Client: The target is the Skp family chaperone for outer membrane proteins from Negativicoccus succinicivorans.

Target sequence: MFKTSMMTAVLAAGTVLSACAAGTGVLNVDMALQASPKYQPMVQQMQKVEQQYAPQLKAMEADLNQMKTQQEQQQAMQGKYKALIQSYMQDREKATAALQKDLNKATQEVLRDQKLDIILAQPVQIAAKAKDEKVVDVTPEVAAKLKK

Starting binder: SLFKFAKNQVSKAIEKRINDDDADEAARFYAIFESRLEKLEKDDDDDDDDDDSRLSLLVRIIAFIFDYEDNGGNEEILEQIFFLV

Here is the predicted structure of the unmutated complex.
């Protein structure tokens, strides 16, 4: 009866195949943005936009509060107030555009550097995950890229 | 009221997404909007009674819903900074 010599070299040289499941990053956007030198100028410009539009938005709210149906309110918002809302939203976008581009670039670089499939913005609670699922807080890495 | 209009628009958007076979990221954003509106209702009389900040949030939520629903759910309009500041 021959003892079969185990292919011990195969088992001993066997590399544990670490199958990393899809990696997920979580990002606190507000914390990361505060690292940028563009953050405070953006906040100041946003305050200016809010002050500029506040009287018109308040008048719009008062008008909508006097309407009796949701259908009337929707018709007003998509009709006579549409231009006001579009102008307001465009001015907000102009104020945030440069920092938004920096954030998009930084998150894409971190996604690539950390080999993640997705980065979820905002604080999230994870109800469940698979044992081999990676969840990485990428806030420091994104903040570091925004400091430039 | 504008608050109730905004709540109704969020509820309608959530209901539409639940009736689709595909769960998507837009439905998660609408749930976040609902949570923000509930927090606004509870904090109305507490610390900082800033009517301008409340109004700004309501308008942004409504405008997002109209733009997103009109453009067929373009994910590019899910801008994070747009809703933080």
């Amino acid at each position: 009866m021959f003892k079969t010599s185990m292919m011990t070299a195969v088992l001993a040289a066997g590399t544990v195949l670490s199958a990393c499941a899809a990696g997920t990053g979580v990002l606190n956007v507000d914390m990361a943005l505060q690292a940028s030198p563009k953050y405070q100028p953006m906040v100041q410009q946003m305050q200016k936009v809010e002050q500029q539009y506040a009287p018109q938005l308040k008048a719009m709210e008062a008008d909508l509060n006097q309407m009796k149906t949701q259908q009337e309110q929707q018709q007003a918002m998509q009709g006579k107030y549409k231009a006001l809302i579009q102008s307001y939203m465009q001015d907000r976008e102009k104020a945030t555009a440069a920092l938004q581009k920096d954030l998009n670039k930084a998150t894409q670089e971190v996604l690539r550097d950390q080999k993640l499939d997705i980065i979820l913005a905002q604080p999230v609670q994870i109800a469940a995950k698979a044992k081999d699922e990676k969840v990485v807080d990428v806030t420091p890495e994104v903040a570091a890229k925004l400091k430039k | 009221s504008l608050f109730k209009f905004a709540k109704n628009q969020v509820s309608k958007a959530i209901e539409k997404r639940i009736n689709d076979d595909d769960a998507d990221e837009a439905a998660r954003f609408y749930a976040i909007f609902e949570s923000r509106l509930e927090k606004l209702e509870k904090d109305d009389d507490d610390d900082d009674d800033d009517d301008d900040s409340r109004l700004s949030l309501l308008v942004r939520i409504i405008a997002f819903i109209f733009d997103y629903e009109d453009n067929g759910g373009n994910e590019e309009i899910l801008e994070q900074i747009f809703f933080l500041v």

Consultant: Every structure and outcome here comes from computational prediction, not from measurement.

Client: The first trial changes binder phenylalanine 5 to tyrosine, arginine 54 to methionine, phenylalanine 66 to leucine and glutamate 79 to tyrosine. Would it lose grip?

Consultant: Yes, its predicted grip loosens. Met54 loses the salt bridge to target Glu61, Tyr5 leaves target Gln70, and Leu66 leaves target Met77. The pose shifts, and Tyr79's new packing against target Gln100 and Leu103 apparently cannot compensate. The starting binder remains the template, our running best.

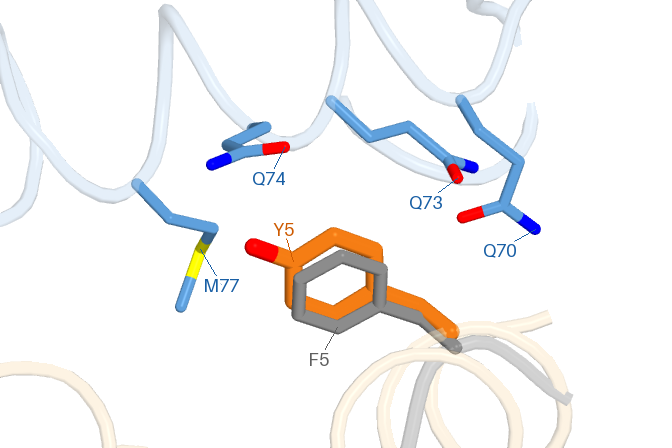
Phenylalanine 5 to tyrosine, old side chain gray and new orange, with target Gln70, Gln73, Gln74 and Met77 in blue. Dashes in these pictures mark polar contacts in a single prediction; only those that persist from model to model count as bonds in the text.

Client: Imagine phenylalanine 5 to threonine, asparagine 8 to tyrosine, arginine 54 to asparagine and phenylalanine 66 to histidine. How would affinity compare?

Consultant: Predicted affinity is lower. Thr5 and His66 hydrogen-bond to target glutamines, but both abandon target Met77, and the bridge to target Glu61 disappears. Polar bonds may be poor replacements for that hydrophobic packing.

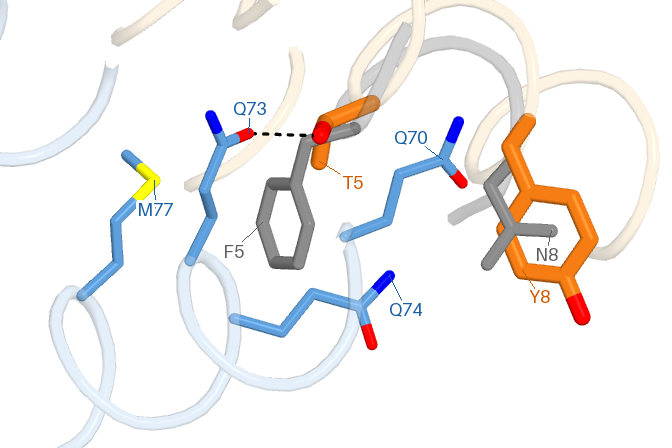
Phenylalanine 5 to threonine and asparagine 8 to tyrosine, with target Gln70, Gln73, Gln74 and Met77.

Client: With phenylalanine 5 to asparagine, phenylalanine 66 to leucine and glutamate 79 to glutamine, does it hold as well?

Consultant: No, it is predicted to hold less well. Asn5 hydrogen-bonds to target Gln70 and Gln73 but gives up target Met77. In the shifted pose, binder Asn8 also loses target Gln70.

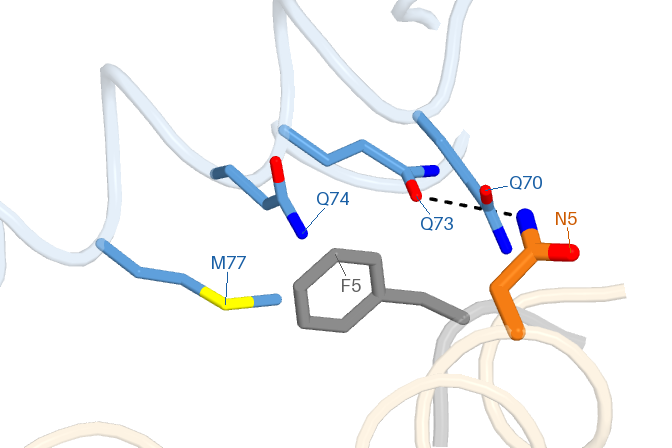
Phenylalanine 5 to asparagine, with target Gln70, Gln73, Gln74 and Met77.

Client: Would you expect glutamine 9 to methionine, isoleucine 32 to methionine, arginine 60 to lysine and leucine 84 to isoleucine to help?

Consultant: No, they should greatly hinder engagement. The template's Arg60 rests against target Met89 and Arg92, but the variant cannot be placed reliably, so contacts offer no explanation.

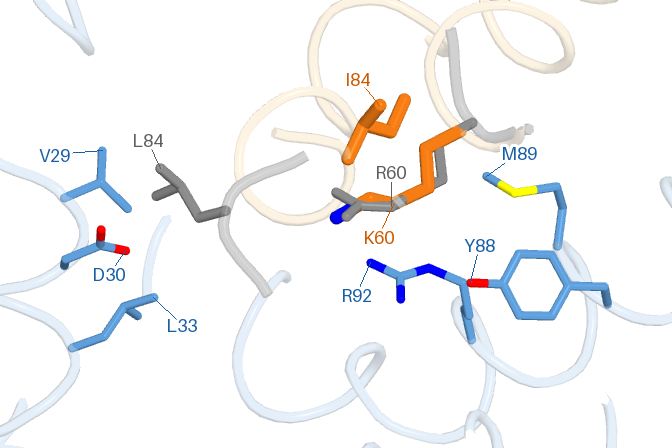
Arginine 60 to lysine and leucine 84 to isoleucine, with target Leu33, Met89 and Arg92.

Client: Would arginine 60 to glutamate, phenylalanine 66 to tyrosine and phenylalanine 82 to tyrosine cost grip?

Consultant: Yes, the modelled grip loosens. Glu60 replaces a like-charge encounter with a salt bridge to target Arg92, and Tyr66 keeps its predecessor's partners. The pose shifts, but these contacts do not explain the decline.

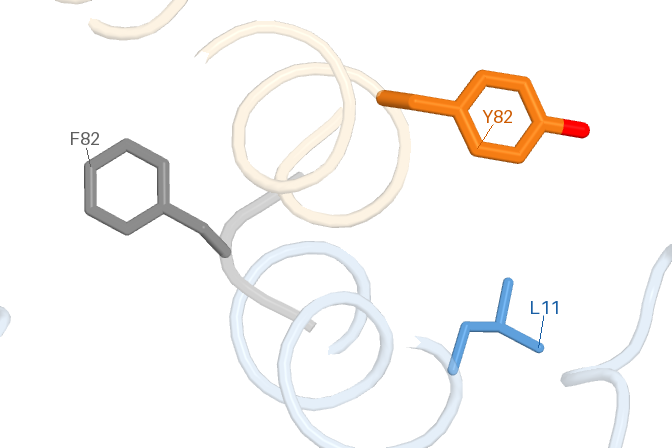
Phenylalanine 82 to tyrosine near target Leu11, with the old binder overlaid on the new pose.

Client: Picture phenylalanine 66 to methionine, aspartate 70 to glutamate and leucine 84 to asparagine. What happens to affinity?

Consultant: Predicted affinity rises, and this becomes the template. Met66 preserves packing against target Met77 and Gln78. Positions 70 and 84 previously lacked steady partners; now the longer Glu70 forms a salt bridge with target Lys82, while Asn84 meets target Met89 and hydrogen-bonds to target Glu93. Binder Phe82 and Phe83 also gain hydrophobic contacts. No substitution can take sole credit.

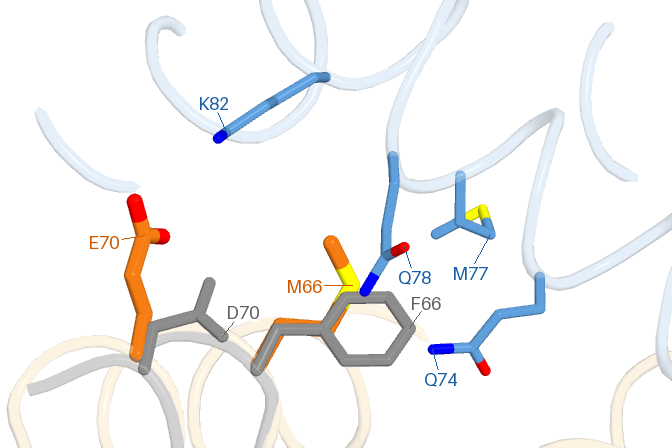
Phenylalanine 66 to methionine and aspartate 70 to glutamate, with target Met77, Gln78 and Lys82.

Client: Does it hold as well with serine 11 to aspartate, alanine 63 to glycine, aspartate 67 to glutamate and glutamine 80 to arginine?

Consultant: Yes, even better in the prediction, so these all join the template. Position 80 trades packing against target Gln100 for a salt bridge to target Glu93. Gly63 only grazes target Met89, where binder Phe64 now settles. Those gains may outweigh Glu67 bringing a like charge near target Glu93.

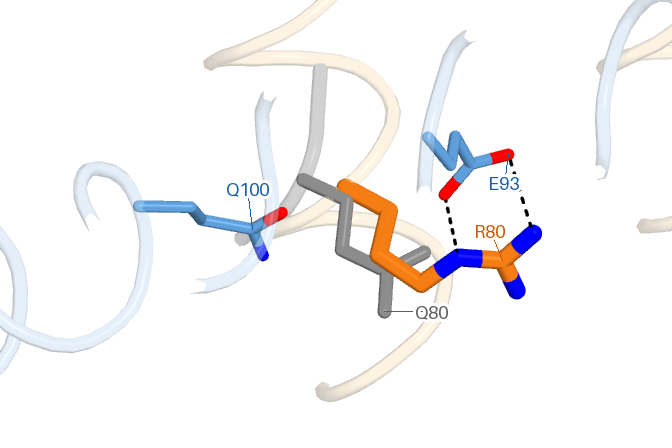
Glutamine 80 to arginine, with target Glu93 and Gln100.

Client: Should leucine 2 to asparagine, serine 56 to aspartate, arginine 60 to valine and phenylalanine 83 to tryptophan help engagement?

Consultant: No, they are expected to hinder it severely. Asp56 bridges to target Arg92, but loses serine's hydrogen bonds to target Glu50 and Tyr88 and puts negative charge beside that glutamate. Trp83 loses target Met42, Thr96 and Leu99, suggesting the bigger ring fits poorly.

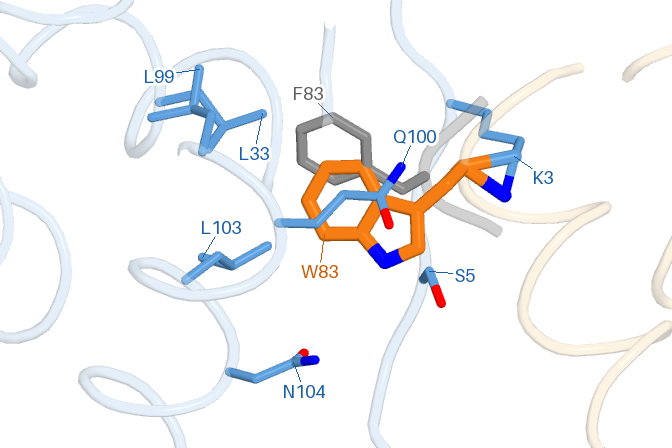
Phenylalanine 83 to tryptophan, with target Leu33, Leu99, Gln100 and Leu103.

Client: Would grip loosen with lysine 12 to glutamate, aspartate 45 to glutamate and asparagine 74 to serine?

Consultant: No, predicted grip is about the same, and the template stays. Binder loop positions 45 and 74 have no steady target contact either way, and Glu12 merely brushes target Gln70.

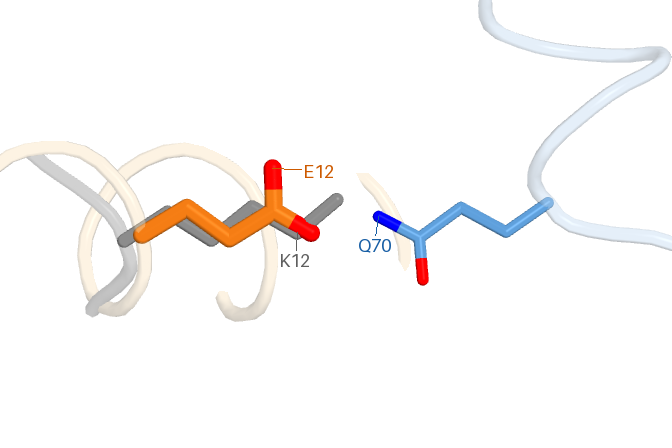
Lysine 12 to glutamate, with target Gln70.

Client: Imagine lysine 7 to glutamine, isoleucine 32 to valine, arginine 36 to lysine and phenylalanine 82 to alanine. How does affinity compare?

Consultant: Computed affinity is lower. Ala82 loses the ring's packing against target Val29 and Ala121. That is the likeliest cause, since the other positions lack steady target contacts, though they could affect the binder's fold.

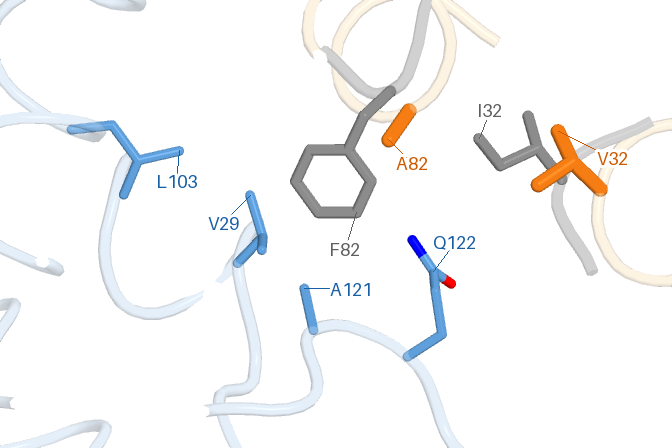
Phenylalanine 82 to alanine and isoleucine 32 to valine, with target Val29, Ala121 and Gln122.

Client: With lysine 12 to glutamate, arginine 17 to tyrosine and isoleucine 32 to valine, is its hold as good?

Consultant: No, the predicted hold weakens. None of these positions had a steady partner, and Glu12 gains a hydrogen bond to target Gln70. The effect may be indirect, as binder Met66 loses target Met77.

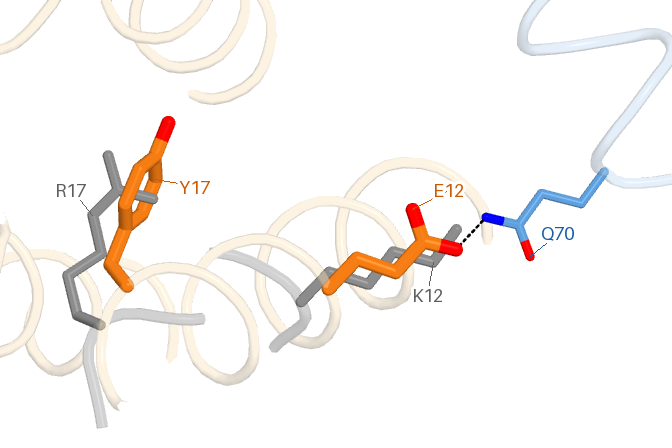
Lysine 12 to glutamate and arginine 17 to tyrosine, with target Gln70.

Client: Would you expect help from leucine 2 to alanine, isoleucine 32 to proline and leucine 55 to phenylalanine?

Consultant: No, modelled engagement is far poorer. Phe55 exchanges target Leu57 and Lys58 for Met60, and binder Ser56 loses its bond to target Tyr88. Proline may also disrupt the binder's second helix.

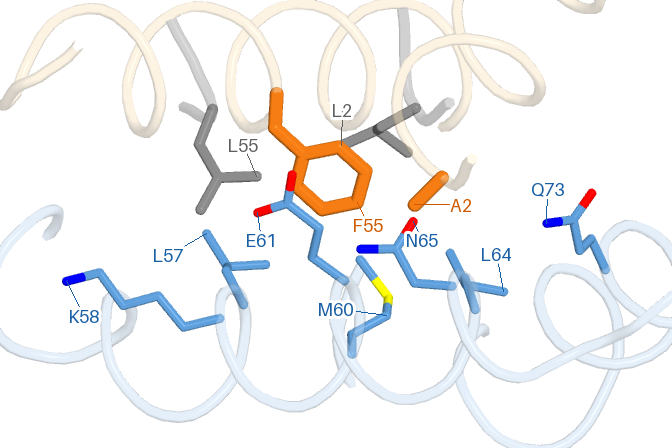
Leucine 55 to phenylalanine and leucine 2 to alanine, with target Leu57, Lys58, Met60 and Glu61.

Client: Would a variant with glutamine 9 to asparagine, alanine 31 to methionine, arginine 60 to tyrosine and glutamate 79 to leucine lose grip?

Consultant: Yes, its computed grip loosens. Tyr60 keeps target Arg92 and adds Met89, but binder Ser56, Val59 and Ile62 lose target Tyr88, Ile85 and Met77 respectively. The ring may unsettle its neighbours on the third helix.

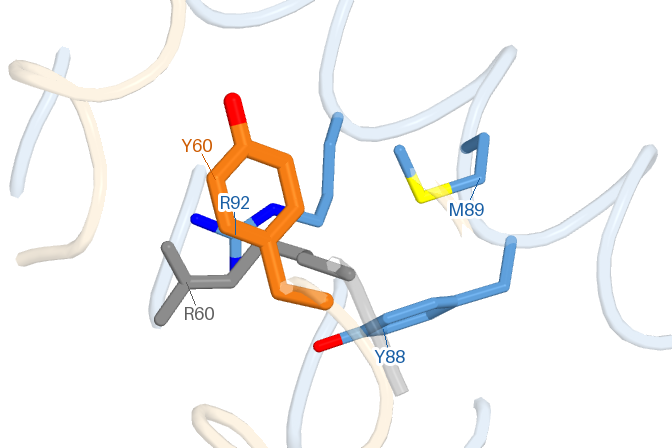
Arginine 60 to tyrosine, with target Tyr88, Met89 and Arg92.

Client: Consider alanine 31 to tyrosine, valine 59 to glutamine and arginine 80 to histidine. Where would affinity stand?

Consultant: Predicted affinity is far lower. In the template, Val59 nestles among target Leu57, Ile85 and Tyr88, and Arg80 pairs with target Glu93. Polar glutamine and mostly neutral histidine plausibly suit neither role, but there is no dependable pose to check.

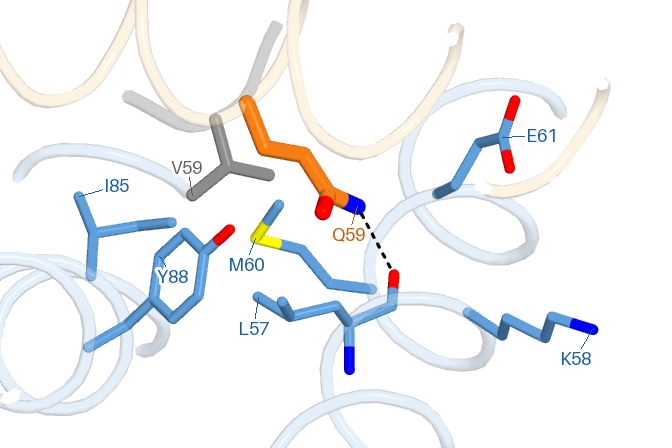
Valine 59 to glutamine, with target Leu57, Ile85 and Tyr88.

Client: Does it hold as well after alanine 31 to leucine, arginine 60 to glutamate and phenylalanine 83 to valine?

Consultant: No, it is modelled to hold less well. The smaller Val83 loses target Leu33, Leu99, Gln100 and Leu103. That may outweigh Glu60's bridge to target Arg92 and Leu31's backbone hydrogen bond with target Gln122.

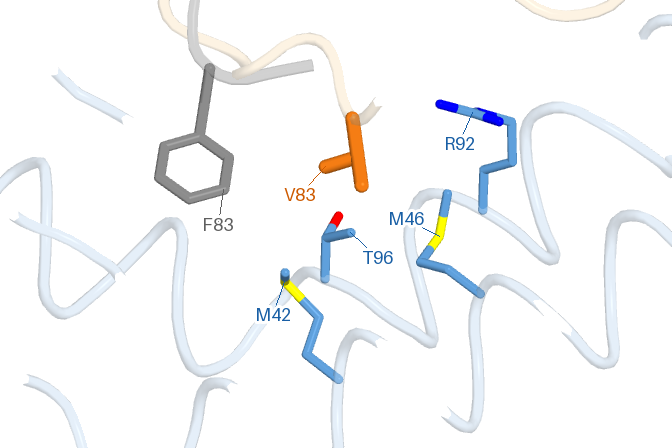
Phenylalanine 83 to valine near target Met42, Arg92 and Thr96, with the old binder overlaid on the new pose.

Client: Would lysine 12 to glutamate, aspartate 20 to serine and aspartate 21 to glutamate help?

Consultant: No, predicted engagement seems unaffected, so the template stays. None touches the target steadily before or after.

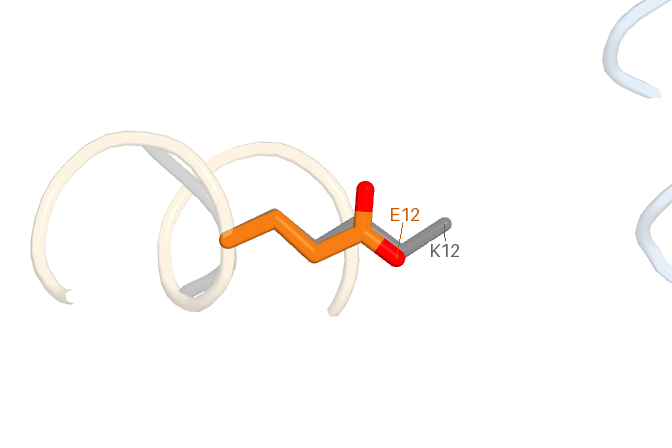
Lysine 12 to glutamate, with no target residue close enough to draw.

Client: Would leucine 2 to arginine, methionine 66 to leucine and asparagine 84 to glutamine loosen its grip?

Consultant: Yes, predicted grip drops sharply. Arg2 bridges to target Glu61 but loses the backbone hydrogen bond with target Asn65, and Leu66 moves from target Met77 to Gln78. Gln84's added bond to target Arg92 apparently cannot make up the difference.

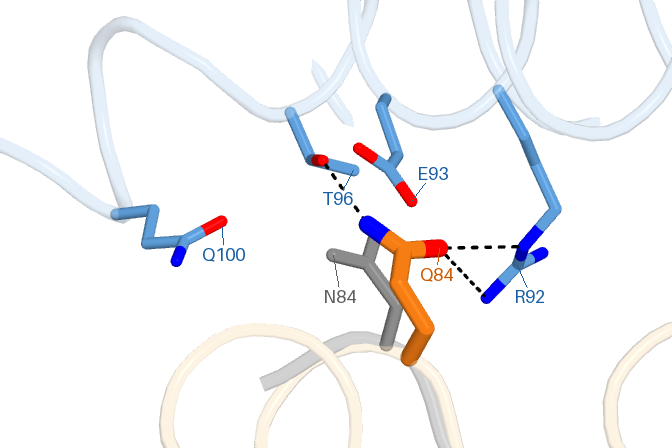
Asparagine 84 to glutamine, with target Arg92, Glu93 and Thr96.

Client: Imagine phenylalanine 5 to arginine, asparagine 8 to glutamine, leucine 55 to methionine and asparagine 84 to histidine. How would affinity compare?

Consultant: Expected affinity is much lower. Met55 keeps leucine's partners and His84 hydrogen-bonds to target Arg92 and Glu93, but Arg5 loses target Gln73 and Met77. Binder Leu2 and Ser56 also lose hydrogen bonds, which may add to the cost.

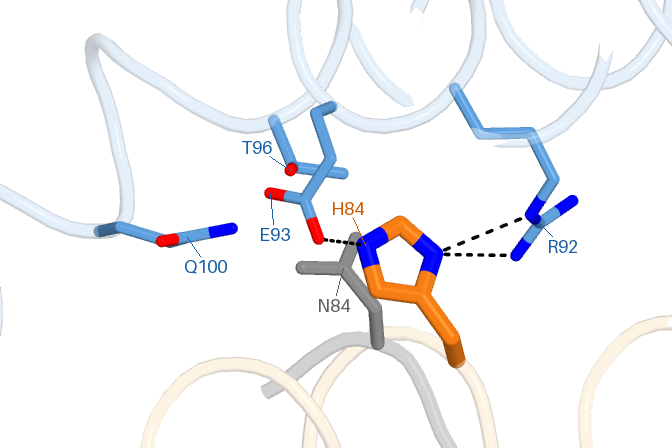
Asparagine 84 to histidine, with target Arg92, Glu93 and Thr96.

Client: Which design is best overall?

Consultant: The template from the seventh trial, with a confident modelled interface and a far better predicted hold than the start. It carries Asp11, Gly63, Met66, Glu67, Glu70, Arg80 and Asn84.

Final binder: SLFKFAKNQVDKAIEKRINDDDADEAARFYAIFESRLEKLEKDDDDDDDDDDSRLSLLVRIIGFIMEYEENGGNEEILERIFFNV

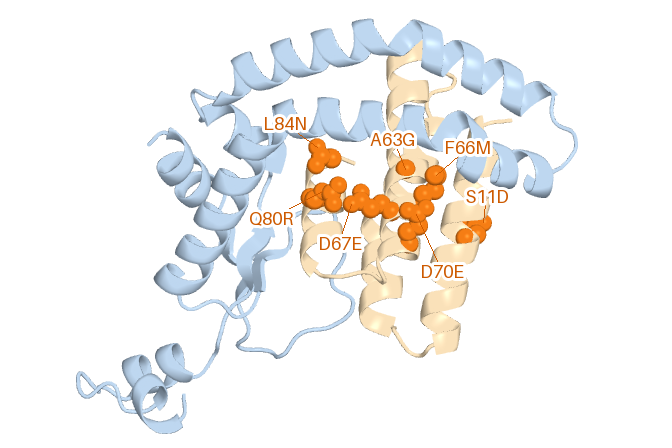
The final complex, target pale blue and binder pale orange, with side chains that differ from the start as orange spheres.

Client: What does this target want from a binder?

Consultant: The predictions favor hydrophobic packing flanked by complementary charges, though grouped substitutions make each position's role an inference. On the binder, that means Phe5, Ile62 and Met66 around target Met77, aliphatic Leu55 and Val59 against target Leu57, and phenylalanines at 82 and 83 against the target surface containing Val29, Leu33 and Leu103.

They also favor binder acids at 52 and 70 facing target Lys58 and Lys82, arginine at 80 facing target Glu93, small polar Ser56 and Asn84 for hydrogen bonds, and Leu2 with its backbone bond to target Asn65.

They argue against polar replacements at binder positions 5 and 59, shrinking Phe82, resizing Phe83 and putting proline in a helix. Every trial replacing binder Arg60 fares worse, despite its like-charged neighbour, target Arg92, so avoid pursuing a new salt bridge at the expense of established packing.